# Editing a minibinder against a Mytilus fibrinogen C-terminal domain-containing protein

The target is a fibrinogen C-terminal domain-containing protein from Mytilus.

Target sequence: MPREPAYYCVPLPIKLSESSTRNNFIHLLTSTGNYKLYIHLEDFKGNSAYAEYFEFSLGNSATHYRLEVDGYCGTAGNSMKYHNGMMFSTKDKDNDINQNSCAQIYKGAWWFKRCHSSNLNGKYLGGQHSNYAKGIIWNTWTGGFYSLKSTRMMIKRH

Starting binder, 82 residues: QSKKEKVLNEEMLLNFSPEDYEKFGDDPIIDMTPDGVAVTKDKNGILKVRDKNAKVVGTASSEKELLDKFLDYLLKEKEKNQ

In silico complex, binder last:
């Protein structure tokens, strides 16, 4: 169970799946009950923070899996508020409201707008760096020049 | 479908570690509980329910069928542990 990864020095990033099958499944799940979203974040200094959204759902494929979040509580700040109501974008499918593809610029699949205040699917850049907003970020907690060590996204029926 | 969902209070992960992805070879993870019960998709498009040891315990050909089987399995596992 514990990780003794002899073959890598830099952890592979924890990733949200980009597949439409995954998003369809989560849409089905969240359309049949009330779900909350819980996000756990860790930096490289041993600090942690969380964000919880009492209401969470995704729209169906016709809405491009539009994000609905509400009822924020937590210590990380409400970076997902910026993304509420946005469609899901991938490098191959640009559904943001920016002139250029945020997903191509920032290397991820996320509910981009113009472009983002969070991106838990960003590049694993390992803490403080100079590539503004390109990392695994939660802007309201650690800012746009800090790529997080660990993230966890969970949903739970309530 | 709705009765199973009403009696289940299971957490679902939305993102996965490298170790999680290695459990299932090249098969993408669609969803997984924190204790490792997962749904995956193989290279032929077949959807699968997997137990905590990554063993296939069900298959499906649509997302709706997959959800039904996933929740049925979770309910059965919850009943065994009570």
């Amino acid at each position: 169970m514990p990780r003794e990864p002899a073959y890598y020095c830099v952890p592979l990033p924890i990733k949200l799946s980009e597949s439409s099958t995954r998003n369809n499944f989560i849409h089905l799940l969240t359309s049949t009950g009330n779900y909350k979203l819980y996000i756990h974040l860790e930096d490289f200094k041993g600090n942690s923070a969380y964000a919880e959204y009492f209401e969470f759902s995704l729209g169906n494929s016709a809405t491009h899996y539009r994000l609905e979040v509400d009822g924020y509580c937590g210590t990380a700040g409400n970076s997902m508020k910026y993304h509420n109501g946005m469609m899901f974008s991938t490098k191959d499918k640009d559904n943001d409201i920016n002139q250029n593809s945020c997903a191509q610029i920032y290397k991820g699949a996320w509910w981009f707008k113009r472009c983002h205040s969070s991106n838990l699917n960003g590049k694993y850049l390992g803490g403080q760096h100079s590539n503004y907003a390109k990392g695994i970020i939660w802007n309201t907690w650690t800012g746009g020049f800090y790529s997080l060590k660990s993230t966890r996204m969970m949903i739970k029926r309530h | 479908q709705s009765k199973k969902e009403k009696v289940l209070n299971e957490e679902m992960l939305l993102n996965f570690s490298p170790e999680d992805y290695e459990k299932f070879g090249d098969d993408p993870i669609i969803d997984m509980t924190p204790d490792g019960v997962a749904v995956t998709k193989d290279k032929n498009g077949i959807l699968k329910v997997r137990d905590k040891n990554a063993k296939v315990v069900g298959t499906a050909s649509s997302e709706k069928e997959l959800l039904d089987k996933f929740l049925d399995y979770l309910l059965k596992e919850k009943e065994k542990n009570q």

All structures and binding changes described here were computed by a structure prediction model, and none was measured in the lab.

Variant 1. I29L+I30D changed neighbors in the binder's first strand. I29 only grazed target R22, while I30 lay against T21, R22 and F25 on a target helix and made a backbone hydrogen bond to R22. The modelled interface deteriorated sharply, leaving no reliable pose. Putting a charged aspartate against the ring of F25 seems the likelier cause, although the two edits were not separated. The starting design remained the parent.

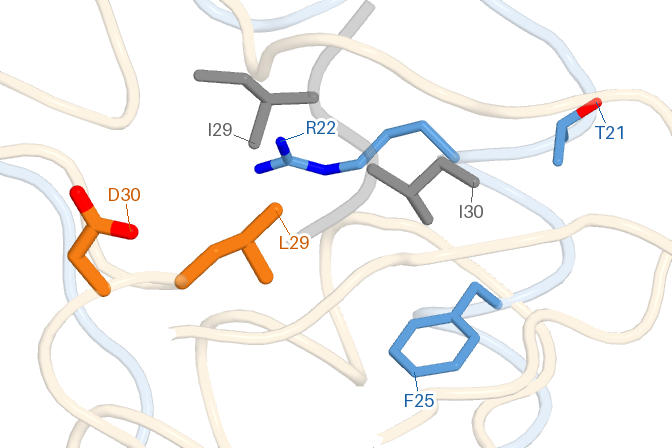
I29L+I30D laid onto the parent's pose near target T21, R22 and F25, with old side chains in gray, new ones in orange and target residues in blue. Each close-up shows one of several predicted models, with close polar atoms joined by dashes; only those that persist from model to model count as bonds in the text.

Variant 2. N15L+E63V replaced polar residues with hydrophobic ones. N15, in a binder loop, hydrogen-bonded to target T151, R152 and the backbone of M153. E63, in the binder's third helix, touched target T21 and hydrogen-bonded to N24. Predicted affinity fell steeply, and the model could not place the binder with confidence. Neither leucine nor valine can make side-chain hydrogen bonds, so either edit may have left polar target groups without a partner.

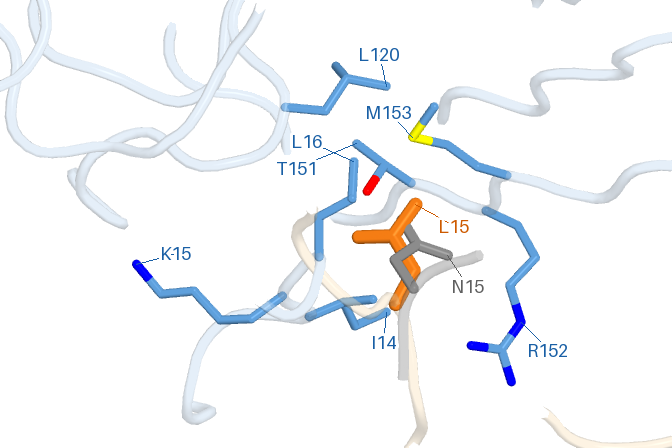
N15L laid onto the parent's pose, with target residues including T151, R152 and M153.

Variant 3. M12Y+K41E edited the loop and the second strand. Binder M12 rested on target I155, and their backbones were hydrogen-bonded. Binder K41 touched and hydrogen-bonded to target T21. This was a far better predicted binder, and it became the parent with both edits. Y12 kept the contacts with I155 and also reached target L29 and Y35, while E41 engaged T21 much as the lysine had. The new contacts suggest that the aromatic ring filled space between the target's helix and strands, but the charge reversal at 41 may also have contributed.

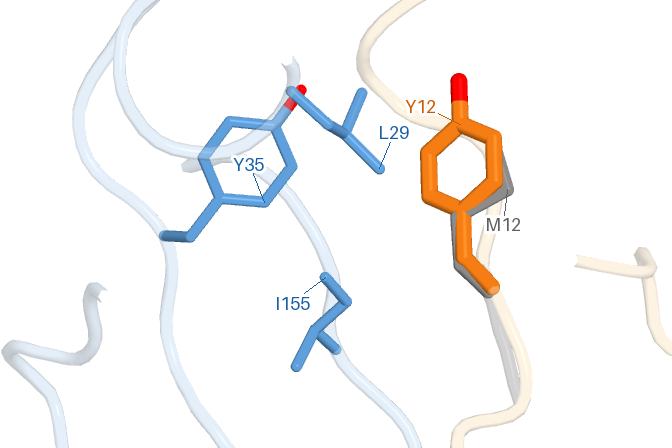
M12Y with target L29, Y35 and I155.

Variant 4. F16V+L66V shrank two hydrophobic side chains. Binder F16, in the loop, lay against target R22, and L66, in the third helix, against target F25. The pair was predicted to diminish binding greatly. V16 only brushed target I14 and K15, though V66 still reached F25. Binder L13 gained a backbone hydrogen bond to R22, and binder N15 lost its own to R152. The loop appears to have shifted, and the smaller side chains may also have loosened the binder's own packing.

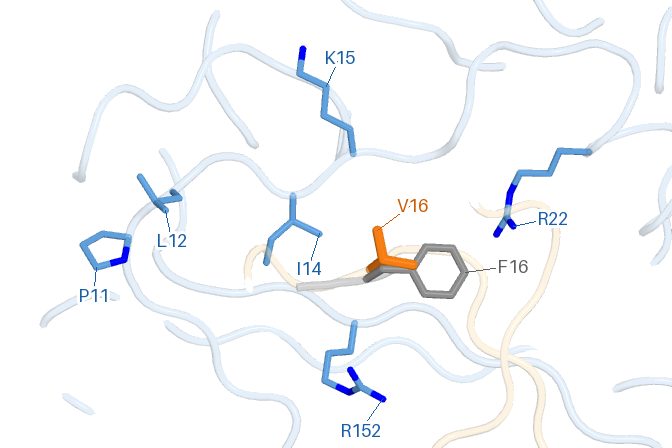
F16V with target residues including I14, K15, R22 and R152.

Variant 5. N15R+Y21D introduced charges in the loop and the second helix. Binder N15 was hydrogen-bonded to the target strand at T151 to M153, whereas binder Y21 hardly reached target K15. Predicted affinity decreased drastically, with no trustworthy pose. Arginine can form hydrogen bonds, but it is much longer than asparagine and would bring a positive charge close to target R152. As in variant 2, a second edit kept the effect of losing N15 uncertain.

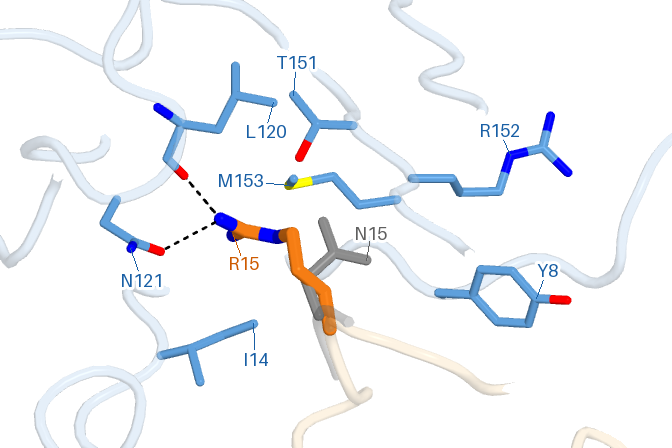
N15R with target residues including T151, R152 and M153.

Variant 6. K4Q+Y12I combined an edit in the first helix with one in the loop. Binder K4 had no lasting contact with the target, while Y12 lay against target L29, Y35 and I155. The result was a much poorer predicted binder. Q4 also stayed clear of the target. I12 kept L29, I155 and the backbone hydrogen bond but no longer reached Y35, and binder E11 picked up target M154. Losing the ring's contact with Y35 is the more plausible explanation, though K4Q could have had an indirect effect.

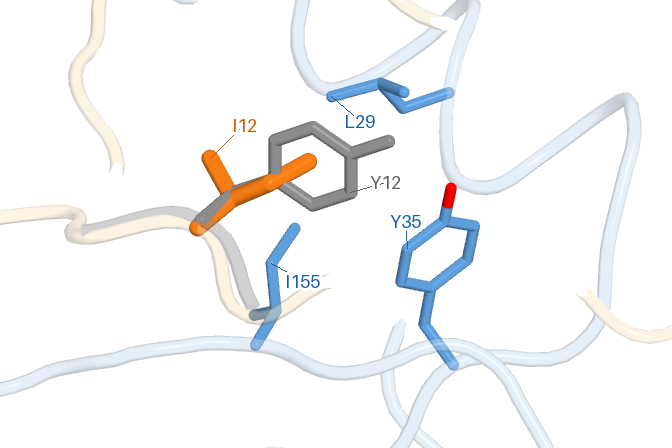
Y12I with target L29, Y35 and I155.

Variant 7. L67F enlarged a residue in the binder's third helix, where leucine sat against target F25, L28 and L29. The modelled interface deteriorated markedly. F67 touched the same residues, but contacts changed elsewhere: binder Y12 lost target Y35, binder E41 stopped packing against target T21, and binder L8 gained a backbone hydrogen bond to Y35. The bulkier ring probably nudged the binder out of register, disturbing the fit well beyond the edited site.

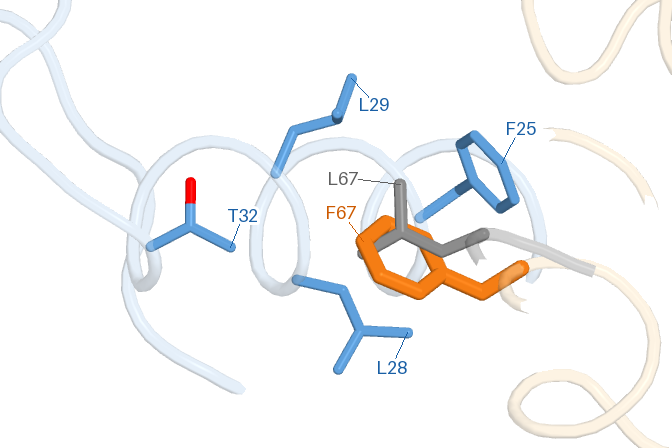
L67F with target F25, L28, L29 and T32.

Variant 8. L14Y+L47T altered the loop and the third strand. Binder L14 nestled among target I26, F56, M153 and I155, and its backbone hydrogen-bonded to R22 and M153. Binder L47 only skimmed target T21. Predicted affinity fell a long way, and no confident pose emerged. The hydrophobic pocket around L14 may have had no room for a ring and no partner for a hydroxyl, although L47T could have added to the loss.

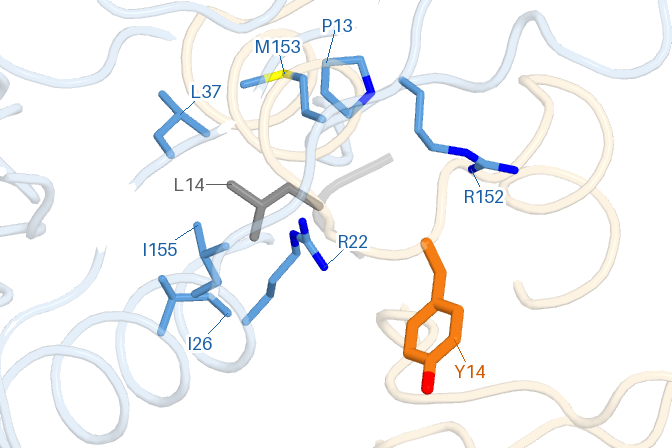
L14Y laid onto the parent's pose, with target residues including R22, I26, M153 and I155.

Variant 9. L8W put tryptophan in the binder's first helix, where leucine had leaned on target R157. The edit was predicted to diminish binding severely, and the model found no dependable placement. Tryptophan can stack well on arginine, so the old contact does little to explain this. The large ring may simply not have fitted at this edge of the interface.

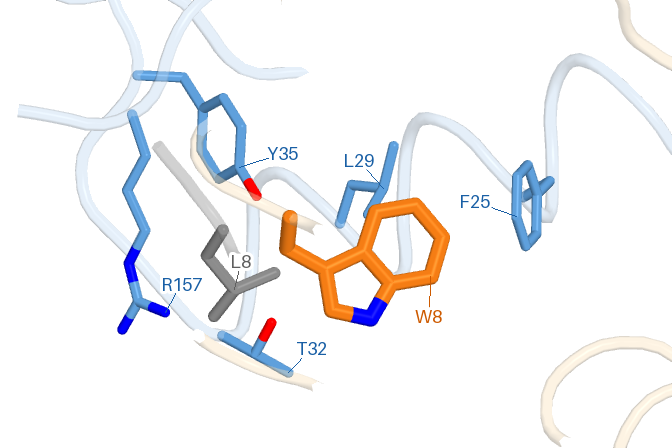
L8W with target F25, L29, T32, Y35 and R157.

Variant 10. E11Q+L67F paired the phenylalanine from variant 7 with the removal of a charge in the loop. Binder E11 lay against target K156, and L67 against target F25, L28 and L29. Predicted affinity decreased substantially. Q11 touched M154 instead of K156, and F67 extended to T32. Binder L8 and N9 gained backbone hydrogen bonds to target Y35 and K156 respectively, while binder E41 again lost its packing on T21. Since L67F alone had caused a large predicted loss, this said little about glutamine at 11.

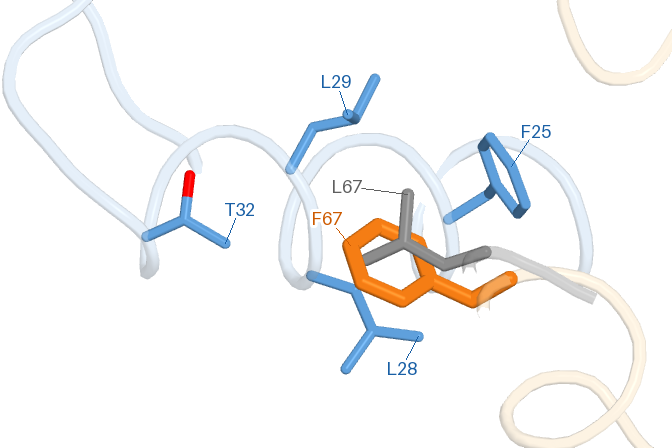
L67F with target F25, L28, L29 and T32.

Variant 11. Y12L changed only the binder tyrosine that lay against target L29, Y35 and I155. It gave a far poorer predicted binder. Like isoleucine before it, leucine retained L29, I155 and the backbone hydrogen bond but fell short of Y35. With no second edit involved, this showed that the tyrosine mattered to the prediction. Methionine, isoleucine and leucine all missed Y35, which suggests that the ring's reach counted for more than hydrophobicity alone.

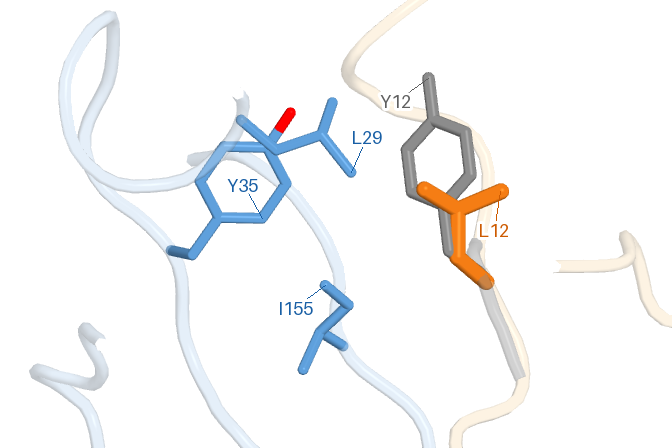
Y12L with target L29, Y35 and I155.

Variant 12. E41S shortened the second-strand residue that touched and hydrogen-bonded to target T21. Predicted affinity was essentially unchanged, and the parent kept E41. Serine made no persistent contact with the target, so the bond to T21 seems to have been worth little, perhaps because water could take its place. This fitted the idea that Y12 drove the gain in variant 3, though removing the lysine might still have helped.

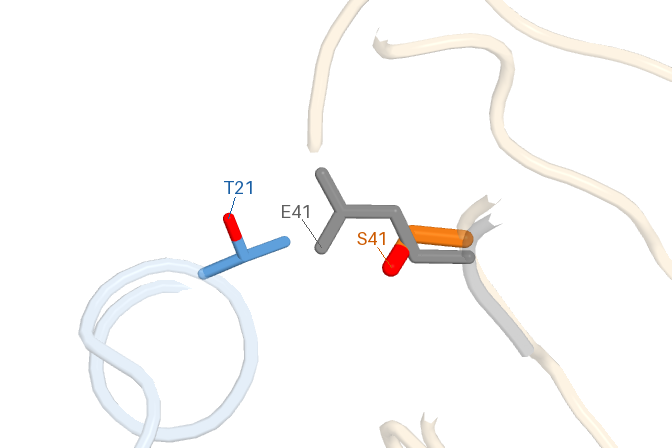
E41S with target T21.

Variant 13. L14F placed an aromatic ring, this time without a hydroxyl, where binder L14 had contacted target I26, F56, M153 and I155. The modelled interface deteriorated badly, and the binder's position became uncertain. Phenylalanine is thoroughly hydrophobic, so size or shape was the likely obstacle. A ring that did not fit could also have pulled the loop's backbone away from its hydrogen bonds to the target.

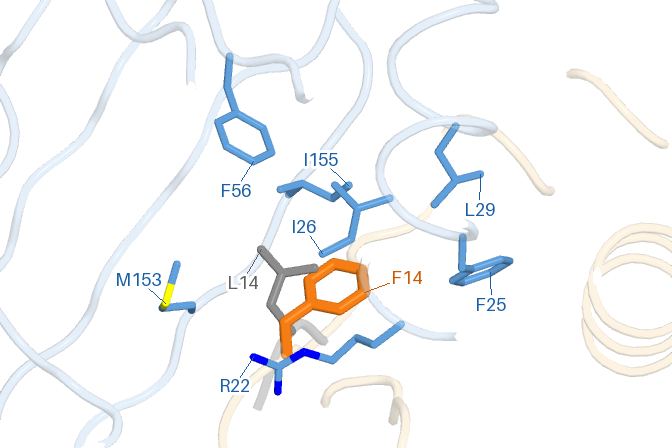
L14F with target residues including I26, F56, M153 and I155.

Variant 14. L14I kept the volume of the binder leucine that touched target I26, F56, M153 and I155, but moved its branch closer to the backbone. Predicted affinity fell, though less than with phenylalanine. I14 preserved the backbone hydrogen bonds to R22 and M153 and still touched M153 and I155, but it lost I26 and F56. Leucine's forked tip apparently reached parts of the pocket that isoleucine could not.

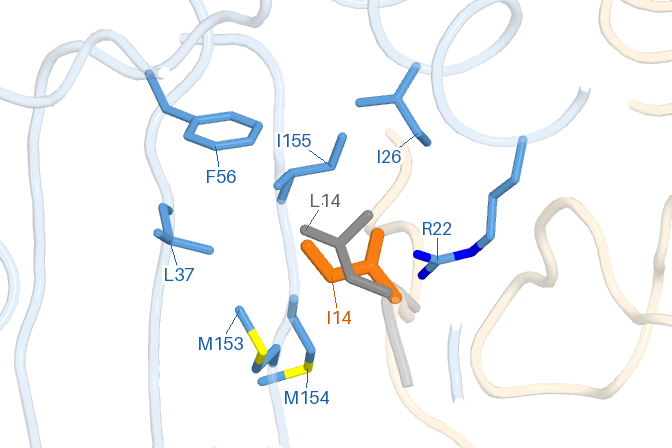
L14I with target residues including I26, F56, M153 and I155.

Variant 15. E11V exchanged the binder loop glutamate that lay against target K156 for a small hydrophobic residue. Predicted affinity rose, and this variant became the parent. V11 kept K156 and added target M154, while binder L13 lost its contact with target R152. The glutamate had shown no salt bridge to K156, so its charge may have offered little. Valine suits a methionine and the hydrocarbon stem of a lysine, and its preference for an extended backbone may have helped the loop lie along the target strand.

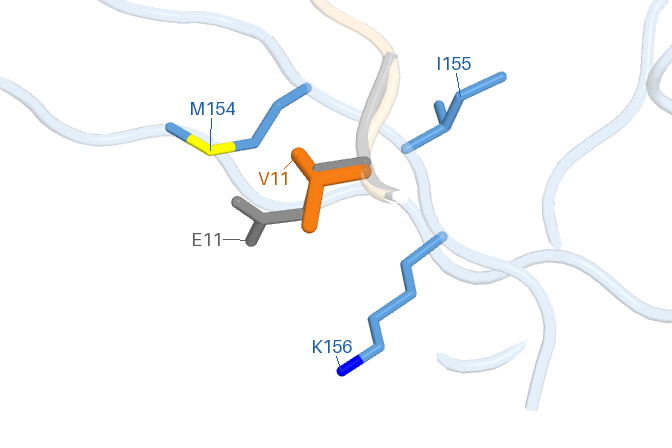
E11V with target M154, I155 and K156.

Variant 16. L14Y, now alone and on the new parent, replaced the binder leucine seated among target I26, F56, M153 and I155. Predicted affinity decreased sharply, and no pose could be trusted. Tyrosine was therefore enough to cause a large predicted loss without the L47T of variant 8. Together with the phenylalanine result, this pointed to a pocket too tight for an aromatic ring.

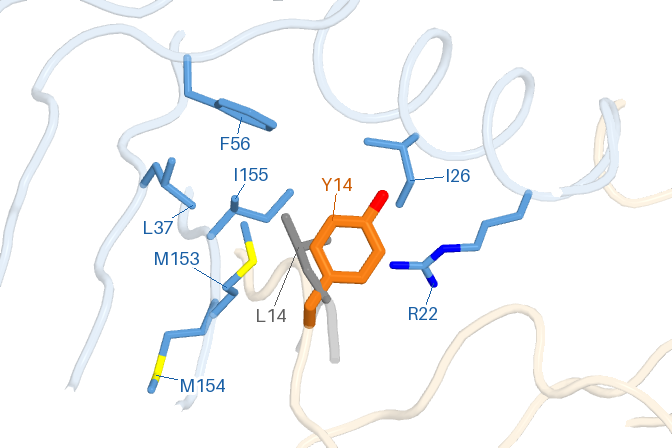
L14Y laid onto the parent's pose, with target residues including I26, F56, M153 and I155.

Variant 17. Y12N+F16H made two aromatic loop positions more polar. Binder Y12 contacted target L29, Y35 and I155, whereas F16 in this parent only lightly touched target P13, R22 and R152. The variant was a much poorer predicted binder, with no settled pose. Asparagine is short and polar, a poor match for the surface the tyrosine had covered. That fitted the other replacements at 12, but the share due to F16H could not be separated.

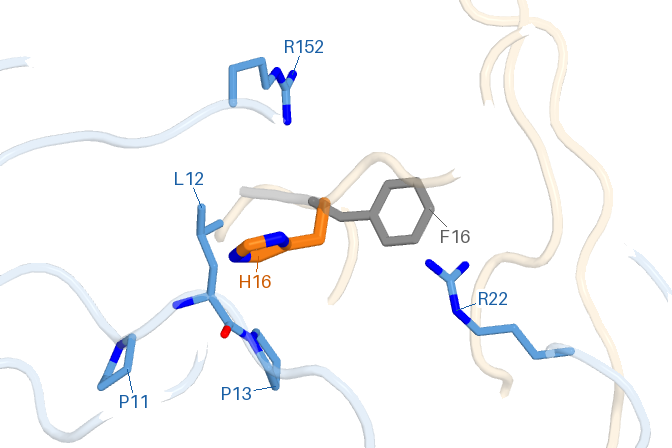
F16H laid onto the parent's pose, with target P11, L12, P13, R22 and R152.

The best design was variant 15, carrying E11V+M12Y+K41E. It was a far better predicted binder than the start, and its interface was modelled with confidence.

Final binder: QSKKEKVLNEVYLLNFSPEDYEKFGDDPIIDMTPDGVAVTEDKNGILKVRDKNAKVVGTASSEKELLDKFLDYLLKEKEKNQ

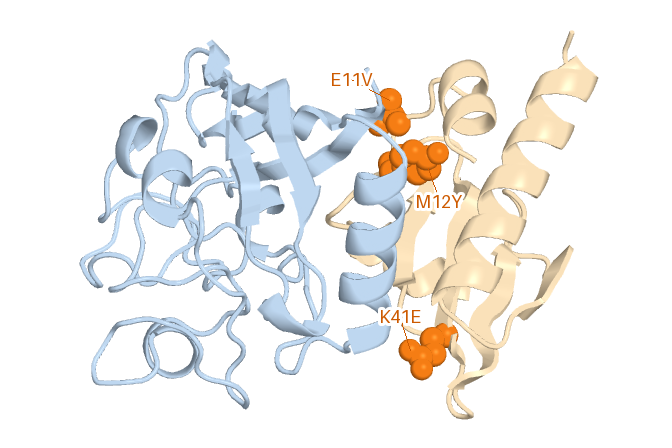
The whole final complex, with the target in pale blue, the binder in pale orange and side chains that differ from the start as orange spheres.

For this target, the predictions favor a binder loop that runs along the strand from T151 to K156, held by backbone hydrogen bonds to M153 and I155. Binder position 14 is best as leucine, filling the pocket of target I26, F56, M153 and I155. Position 12 favors tyrosine, which spans target L29, Y35 and I155, and position 11 favors valine over glutamate beside target M154 and K156. Asparagine at 15 supplies hydrogen bonds to the same strand and looks worth keeping, although it was only replaced alongside other edits.

The other main modelled contact is a largely hydrophobic patch around target F25, formed by binder I30, D31, V39, L66, L67 and F70. Leucine is preferred to phenylalanine at 67, while position 41 accepts glutamate or serine. The predictions argue against aromatic rings or isoleucine at 14, aliphatic side chains at 12, and extra bulk at 8 or 67. On the weaker evidence of paired edits, they also discourage a charge at 30, smaller side chains at 16 and 66, and giving up the hydrogen bond from binder E63 to target N24.